Changing a minibinder against a DUF4406 protein

The target is a DUF4406 domain-containing protein from Bacillota.

Target sequence: IKLIQNGKNRINNKYKGIYKIRKKGMVMLMKKMFISQPMRGLTDKEILKAREEIRVRAEQAIGEKVELIDSFIEEYPGEINKSIPVWYLGKSIQFLSQADIAYFGGDWKNARGCKIEYEIADKYGIKIIEE

Starting binder: GFDKFLDDVSDDVKASPNKEAAKDLLAFAKEMNDKLNAAKAKYPDVDDPKYIAAVAEVSKKVLAVFDEVRKNYPDDKGLNKIMNAFARNAFQGM

The two are predicted to dock like this:
Amino acid sequence: IKLIQNGKNRINNKYKGIYKIRKKGMVMLMKKMFISQPMRGLTDKEILKAREEIRVRAEQAIGEKVELIDSFIEEYPGEINKSIPVWYLGKSIQFLSQADIAYFGGDWKNARGCKIEYEIADKYGIKIIEE
Amino acid sequence: GFDKFLDDVSDDVKASPNKEAAKDLLAFAKEMNDKLNAAKAKYPDVDDPKYIAAVAEVSKKVLAVFDEVRKNYPDDKGLNKIMNAFARNAFQGM
């Protein structure tokens, strides 16, 4: 039902971020946000809580709803990989390719991976929000 | 710190039928975590080549040990989840 009224509803299951936005009669993609933050020393629950707080702050700052890109990585690099941090950074770059907005939170200036993600977002024109 | 990680993986430890392997894995993870903490304390600039080298050394040791654990206990989901959680906690966003 909701996928149709006001003009949305087509590829919903494959693109969970797609839903009707406030413009009448148009289907608008919700902006996707990537969060860059150091995770070392944080529990999974602390990370998820921090992400939700960031979502709320970001939505207040930009005046619109965002979908968080699910960057919680459950798999582990297989035996062909030689560097765990580089493997995670590669995953992050793939997430950045999906992002309308990159939000940099926590103590990100003291995490080399976050600093590299920042340079990528900046040099390739992805909108940046800093805490 | 590491005590919070232990709480996070307590159910995964309980799920492993290989209790001595789980204990050894957690001891190894603590040692690697301590090395990362010591490196950061000694080389607080994340762009310091000595910090970079220390992280790379820990990453190589973790990969080697975790690969051996997966070979020795390929069907132990508890051990696999502990290893995945540690790698994420220690290295993601680093």
């Amino acid at each position: 039902i909701k996928l149709i009224q006001n003009g949305k509803n087509r590829i919903n299951n494959k693109y969970k971020g797609i839903y009707k936005i406030r413009k009448k009669g148009m289907v608008m993609l919700m902006k996707k946000m990537f969060i860059s933050q150091p995770m070392r020393g944080l529990t999974d629950k602390e990370i998820l809580k921090a992400r939700e707080e960031i979502r709320v702050r970001a939505e207040q700052a930009i005046g619109e709803k965002v979908e968080l890109i699910d960057s919680f990585i459950e798999e582990y690099p297989g035996e062909i990989n030689k560097s765990i941090p580089v493997w995670y950074l590669g995953k992050s770059i793939q997430f950045l390719s999906q992002a309308d907005i990159a939000y940099f939170g926590g103590d990100w200036k003291n995490a080399r991976g976050c600093k590299i993600e920042y340079e990528i977002a900046d040099k390739y024109g992805i909108k940046i929000i800093e805490e | 710190g590491f005590d919070k990680f232990l709480d996070d993986v307590s159910d995964d430890v309980k799920a492993s039928p290989n209790k001595e392997a789980a204990k050894d894995l957690l001891a190894f993870a603590k040692e690697m975590n301590d090395k990362l903490n010591a490196a950061k304390a000694k080389y607080p600039d994340v762009d310091d080549p000595k910090y970079i080298a220390a992280v790379a050394e820990v990453s190589k040791k973790v990969l080697a040990v975790f690969d051996e654990v997966r070979k020795n206990y390929p069907d132990d989901k508890g051990l696999n989840k502990i290893m995945n959680a540690f790698a994420r906690n220690a290295f993601q966003g680093m």

All structures and binding effects described here are computed predictions, not experimental measurements.

1. What does Q92K do to the starting design, our first reference? Binder Gln92 rests against target Met39, Ile73 and Tyr88 and hydrogen bonds to the backbone of target Ser71. Result: predicted binding is essentially unchanged, and the reference stays. Lysine keeps the packing but loses the hydrogen bond, which new contacts from binder Arg88 and Asn89 may offset.

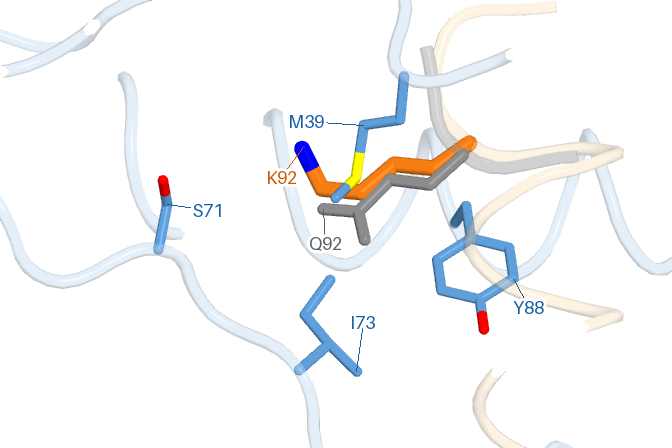
Q92K, with the old side chain in gray, the new one in orange, and target Met39, Ser71, Ile73 and Tyr88 in blue. In every panel, a dashed line is a polar contact in that particular model; the text goes by what most predictions agree on, which may be fewer bonds.

2. How does M83Y fare? Binder Met83, in helix 4, only grazes target Tyr76. Result: the change is predicted to be tolerated, with no clear gain, and is not kept. The new ring hardly reaches Tyr76 either, which probably explains the lack of effect.

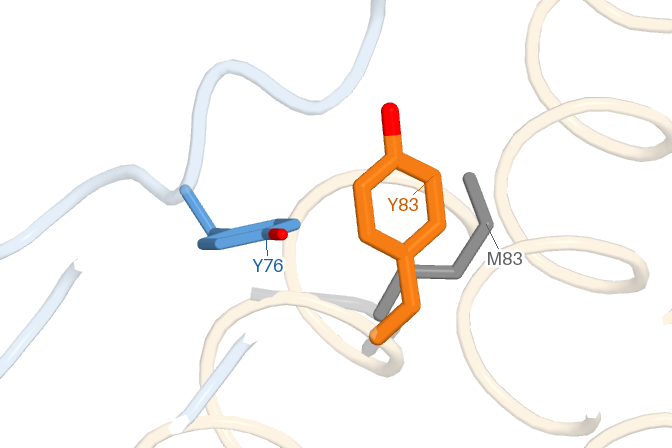
M83Y beside target Tyr76.

3. What happens with R88W? Binder Arg88 forms a salt bridge with target Asp44, lies against Phe72 and hydrogen bonds to the Ile73 backbone. Result: the mutant scores about level with the reference and is set aside. Tryptophan gives up both polar links but meets target Met39, Phe72, Ile73 and Tyr88, apparently an even trade.

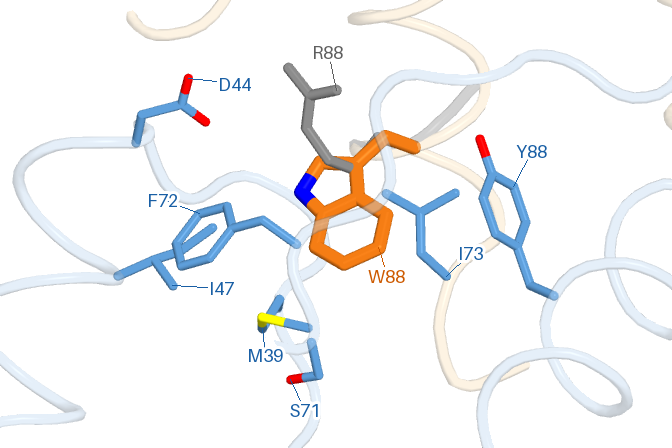
R88W among target Met39, Asp44, Phe72, Ile73 and Tyr88.

4. What is the effect of S59I? Binder Ser59, in helix 3, hydrogen bonds to the backbone of target Ile84. Result: predicted binding is sharply reduced, so serine stays. Isoleucine touches target Pro85 but has no hydroxyl for the bond. Its bulk may also be awkward so near the target's main chain.

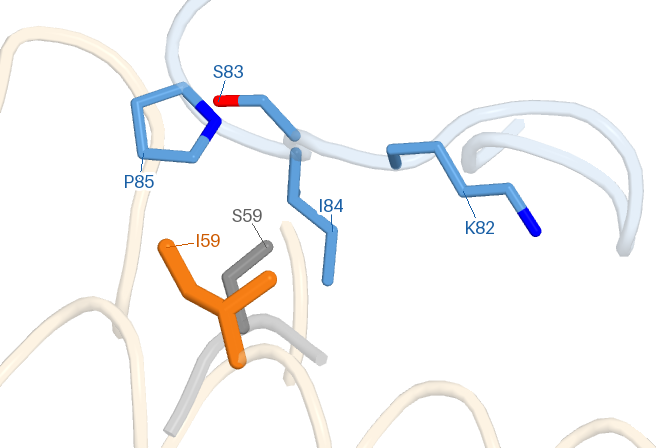
S59I beside target Lys82, Ser83, Ile84 and Pro85.

5. What does N89Y do? Binder Asn89, in helix 4, hydrogen bonds to the backbone of target Leu42. Result: the mutant is predicted to bind much more tightly and becomes the reference. Tyrosine lies along target Gly41, Leu42 and Thr43, with a main-chain hydrogen bond to Gly41, while binder Ala87 and Arg88 gain packing against target Tyr88. Covering the Gly41 loop with a broad ring seems worth more than the original bond.

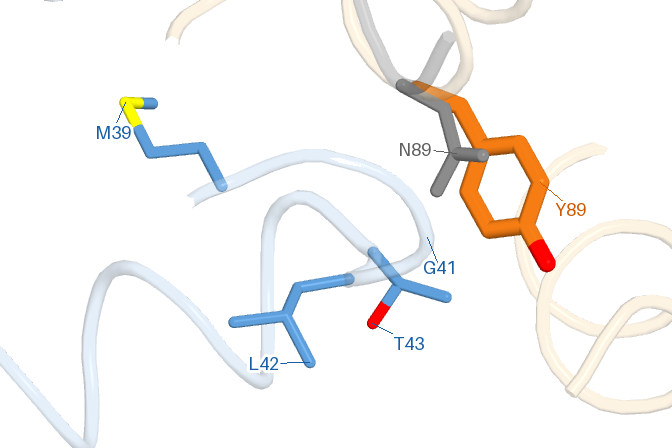
N89Y with target Met39, Gly41, Leu42 and Thr43.

6. How does the charge reversal D67R fare? Binder Asp67, in helix 3, sits at the very edge of contact with target Tyr76 and Glu79. Result: predicted binding is about the same, and aspartate stays. Arginine reaches Glu79 and bonds to its backbone, but forms no salt bridge. The added contacts bring no evident benefit.

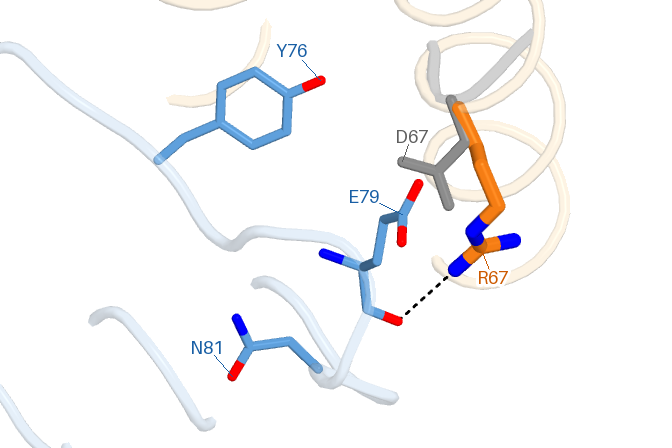
D67R near target Tyr76, Glu79 and Asn81.

7. What about S59W? The binder's serine holds the backbone of target Ile84 through its hydroxyl. Result: the change is expected to reduce affinity greatly and is dropped. Tryptophan leans on target Ile84 and Pro85, but the hydrogen bond disappears and binder Phe91 loses contact with Ile84. The large ring probably disturbs the surrounding fit.

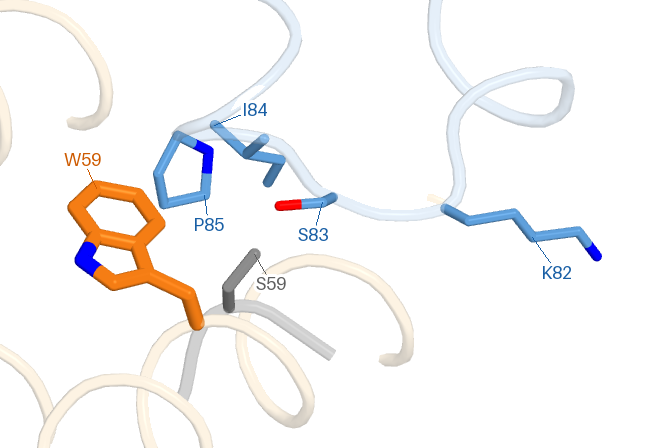
S59W alongside target Lys82 through Pro85.

8. What do Y89S and Q92G do together? Binder Tyr89 covers target Gly41 through Thr43, and binder Gln92 contacts target Met39 and Tyr88. Result: the mutant scores far below the reference and is discarded. Both new residues hydrogen bond to the target's backbone, but the packing at both positions is gone. That loss is the likely cause, though neither change can be blamed alone.

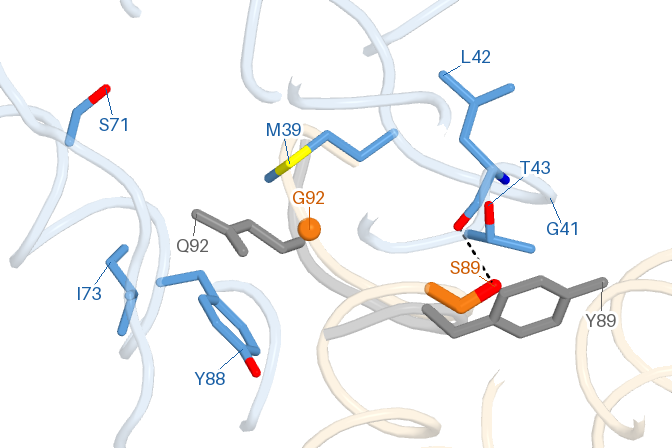
Y89S and Q92G with target Met39, Gly41, Leu42, Thr43 and Tyr88.

9. How does Y89F fare with A90V? Binder Tyr89 lies along the target's Gly41 loop, and the backbone of binder Ala90 bonds to target Arg40. Result: the pair is predicted to be tolerated, without displacing the reference. Phenylalanine keeps tyrosine's contacts, while valine only brushes Arg40. This suggests that the ring matters more than its hydroxyl.

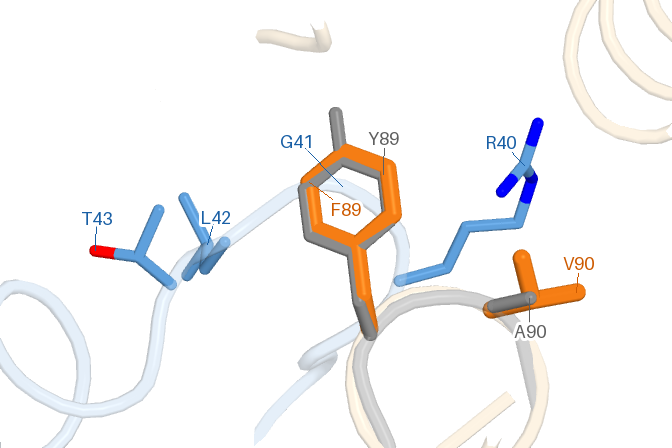
Y89F and A90V beside target Arg40 through Thr43.

10. What follows from Q92F with M94W? In the binder's tail, Gln92 touches target Met39 and Tyr88. Binder Met94 touches target Arg40 and Pro85 and makes main-chain bonds with Arg112 and Gly113. Result: the pair is predicted to be very damaging and is not kept. Phenylalanine adds contacts with target Phe72 and Ile73, and tryptophan rests on Pro85 and Arg112, but binder Val46, Ala90, Gly93 and residue 94 lose backbone hydrogen bonds. One or both rings may shift the tail.

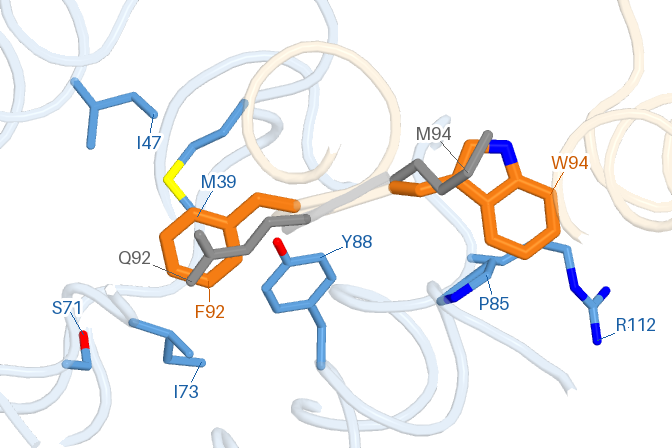
Q92F and M94W among target Met39, Ile73, Pro85, Tyr88 and Arg112.

11. What is the effect of Y89T? The binder's ring spans target Gly41, Leu42 and Thr43. Result: this mutant is predicted to bind far more weakly, so tyrosine remains. Threonine bonds to the backbones of target Gly41 and Leu42 but loses the packing. As with asparagine and serine, a small polar side chain seems a poor substitute for a ring here.

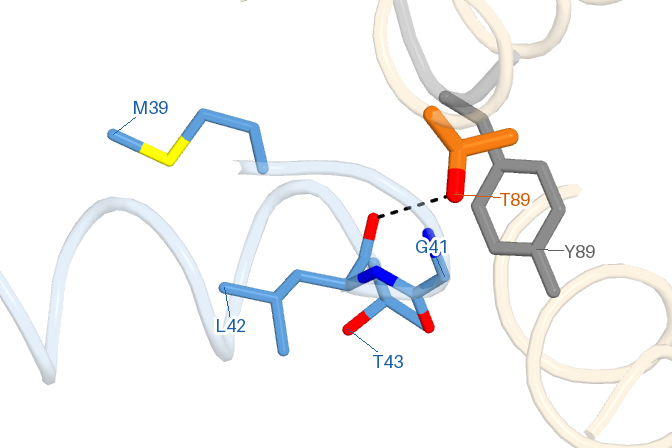
Y89T with target Met39, Gly41, Leu42 and Thr43.

12. What does G93S do? Binder Gly93 shares a main-chain hydrogen bond with target Met39. Result: predicted binding is effectively unchanged, as is the reference. Serine preserves the bond and adds contact with target Pro38 and Met39, perhaps too little surface to matter.

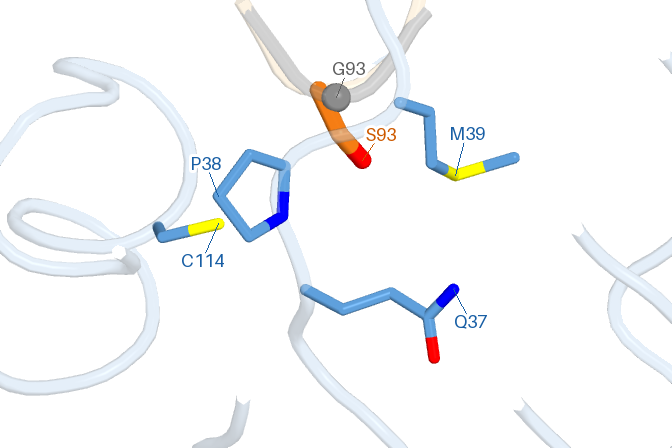
G93S near target Gln37, Pro38, Met39 and Cys114.

13. How does N84Q fare? Binder Asn84, in helix 4, hydrogen bonds to the backbone of target Glu74. Result: the change is expected to enhance affinity and joins N89Y in the new reference. Glutamine keeps the bond and settles against target Glu74 and Tyr76. Its extra methylene plausibly supplies the reach, although neighboring contacts also rearrange.

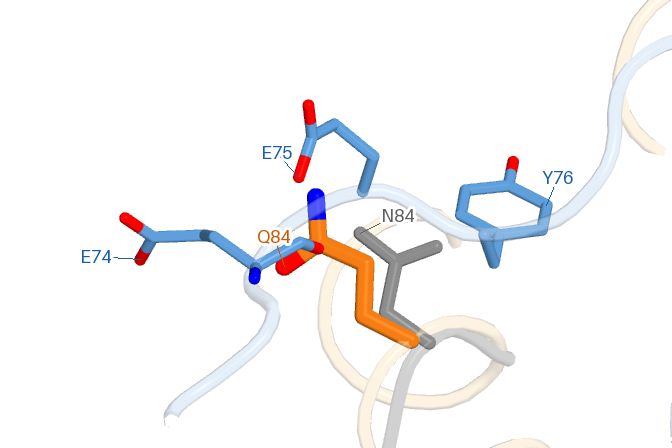
N84Q beside target Glu74, Glu75 and Tyr76.

14. What happens with S59K? Binder Ser59 still bonds to the main chain of target Ile84. Result: the mutant scores far below the reference and is dropped. Lysine touches target Pro85 without making that bond, and binder Lys40 and Val46 lose their contacts with target Asn110. A long, flexible side chain appears to fit no better than the hydrophobic ones.

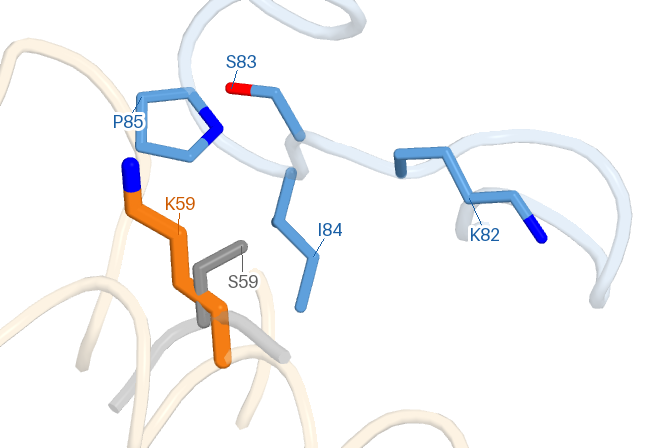
S59K next to target Lys82 through Pro85.

15. What about I52M? Binder Ile52, in helix 3, sits against target Arg112. Result: the change is predicted to be roughly neutral, and isoleucine stays. Methionine meets the same arginine, suggesting that either hydrophobic side chain can serve.

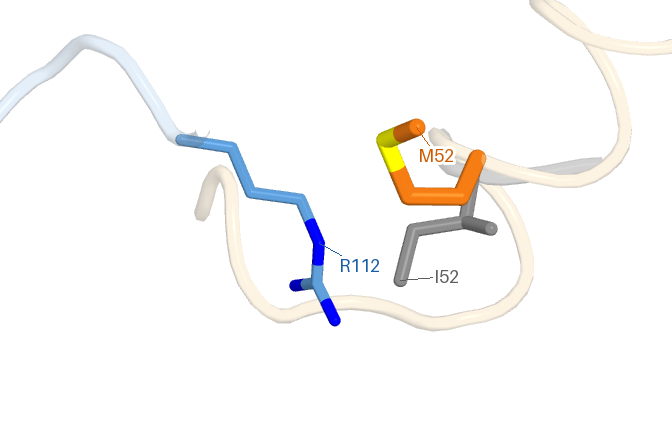
I52M beside target Arg112.

16. What do P44N and S59L do together? Binder Pro44, in a loop, makes only glancing contact with target Asn110, while binder Ser59 bonds to the backbone of target Ile84. Result: predicted binding is greatly reduced, and neither change is kept. Asparagine finds no stable partner, and leucine trades the bond for contact with target Ser83, Ile84 and Pro85. The other position 59 mutants point to S59L as the likely cause, though P44N is not tested alone.

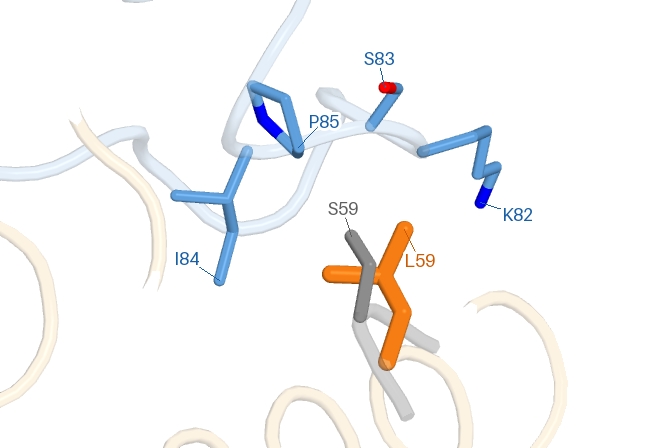
S59L with target Lys82, Ser83, Ile84 and Pro85.

17. How does N33D fare with G93K? Binder Asn33, in helix 2, hydrogen bonds to target Arg40, and binder Gly93 bonds to the main chain of target Met39. Result: the pair is predicted to be advantageous, and both changes enter the reference. Aspartate forms a salt bridge with target Arg40. Lysine forms one with target Glu117, lies against Met39 and Cys114, and hydrogen bonds to Ser92 and, through its backbone, Gly113. Both charges suit their partners, so either or both could explain the gain.

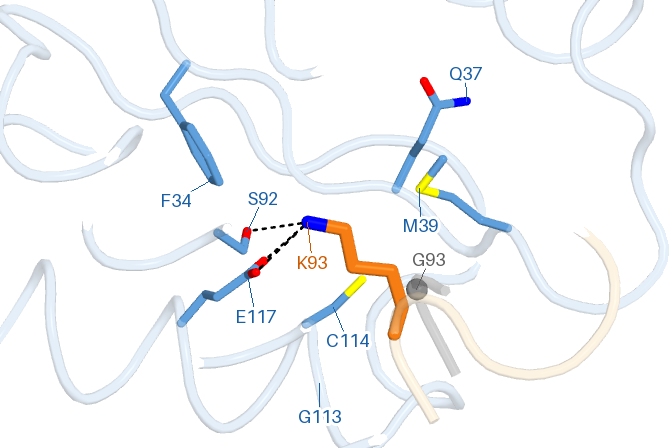
G93K among target Met39, Ser92, Gly113, Cys114 and Glu117.

18. What does K93V do? Binder Lys93 pairs with target Glu117 and contacts target Met39, Ser92, Gly113 and Cys114. Result: the mutant is predicted to bind much more weakly, so lysine stays. Valine loses those partners and meets target Arg40 instead, while binder Asp33 loses its salt bridge to that arginine and binder Leu36 its packing. Lysine's length and charge may hold the tail in place, but because both salt bridges vanish, this mutant does not separate their contributions.

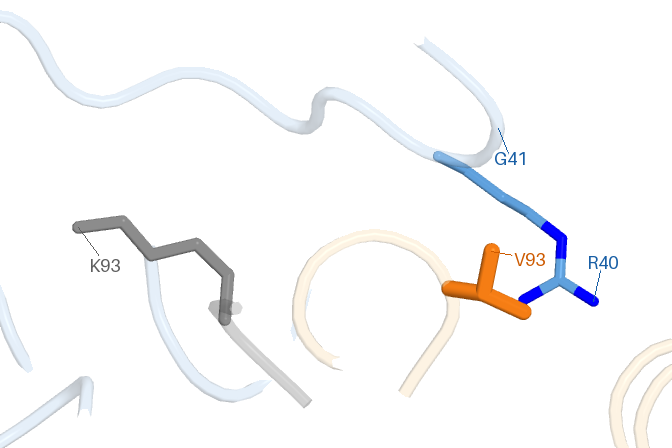
K93V near target Arg40 and Gly41, with the old binder laid onto the new pose.

The best design overall is mutant 17, which carries N33D, N84Q, N89Y and G93K. It is predicted to bind much more tightly than the starting design, and its interface is modelled with confidence.

Final binder: GFDKFLDDVSDDVKASPNKEAAKDLLAFAKEMDDKLNAAKAKYPDVDDPKYIAAVAEVSKKVLAVFDEVRKNYPDDKGLNKIMQAFARYAFQKM

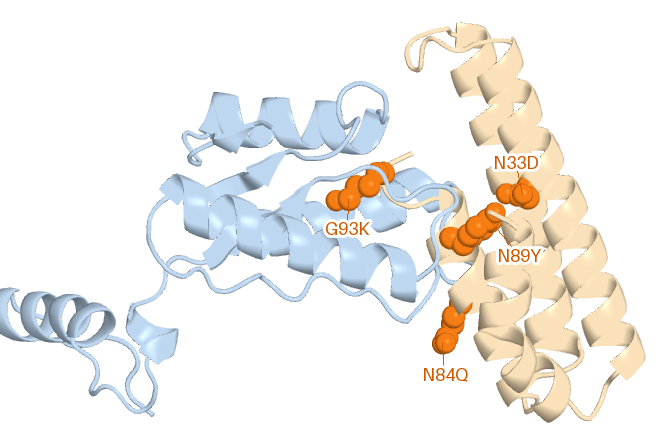
The final complex, with the target in pale blue, the binder in pale orange, and side chains that differ from the start as orange spheres.

So what does this target want from a binder? The predictions most clearly favor an aromatic ring at binder position 89, covering the target loop around Gly41 and Leu42, and a small hydrogen-bonding serine at binder position 59, facing the backbone of target Ile84. They prefer glutamine to asparagine at binder position 84, against target Glu74 and Tyr76. They also favor binder Asp33 and Lys93 as a pair, opposite the complementary charges of target Arg40 and Glu117.

Around these positions, binder Val62, Leu63 and Phe91 supply hydrophobic contact with target Ile84, and binder Phe66 with target Tyr76, although no mutant tests them. Binder positions 52, 67, 83 and 88 each accept the one alternative tried, and position 92 accepts lysine.

The predictions argue against larger side chains at binder position 59, small polar ones at 89, and valine in place of Lys93. They also disfavor putting bulky rings at 92 and 94 together. Extra contact alone is no guarantee of a predicted gain, especially when it costs hydrogen bonds to the target's backbone.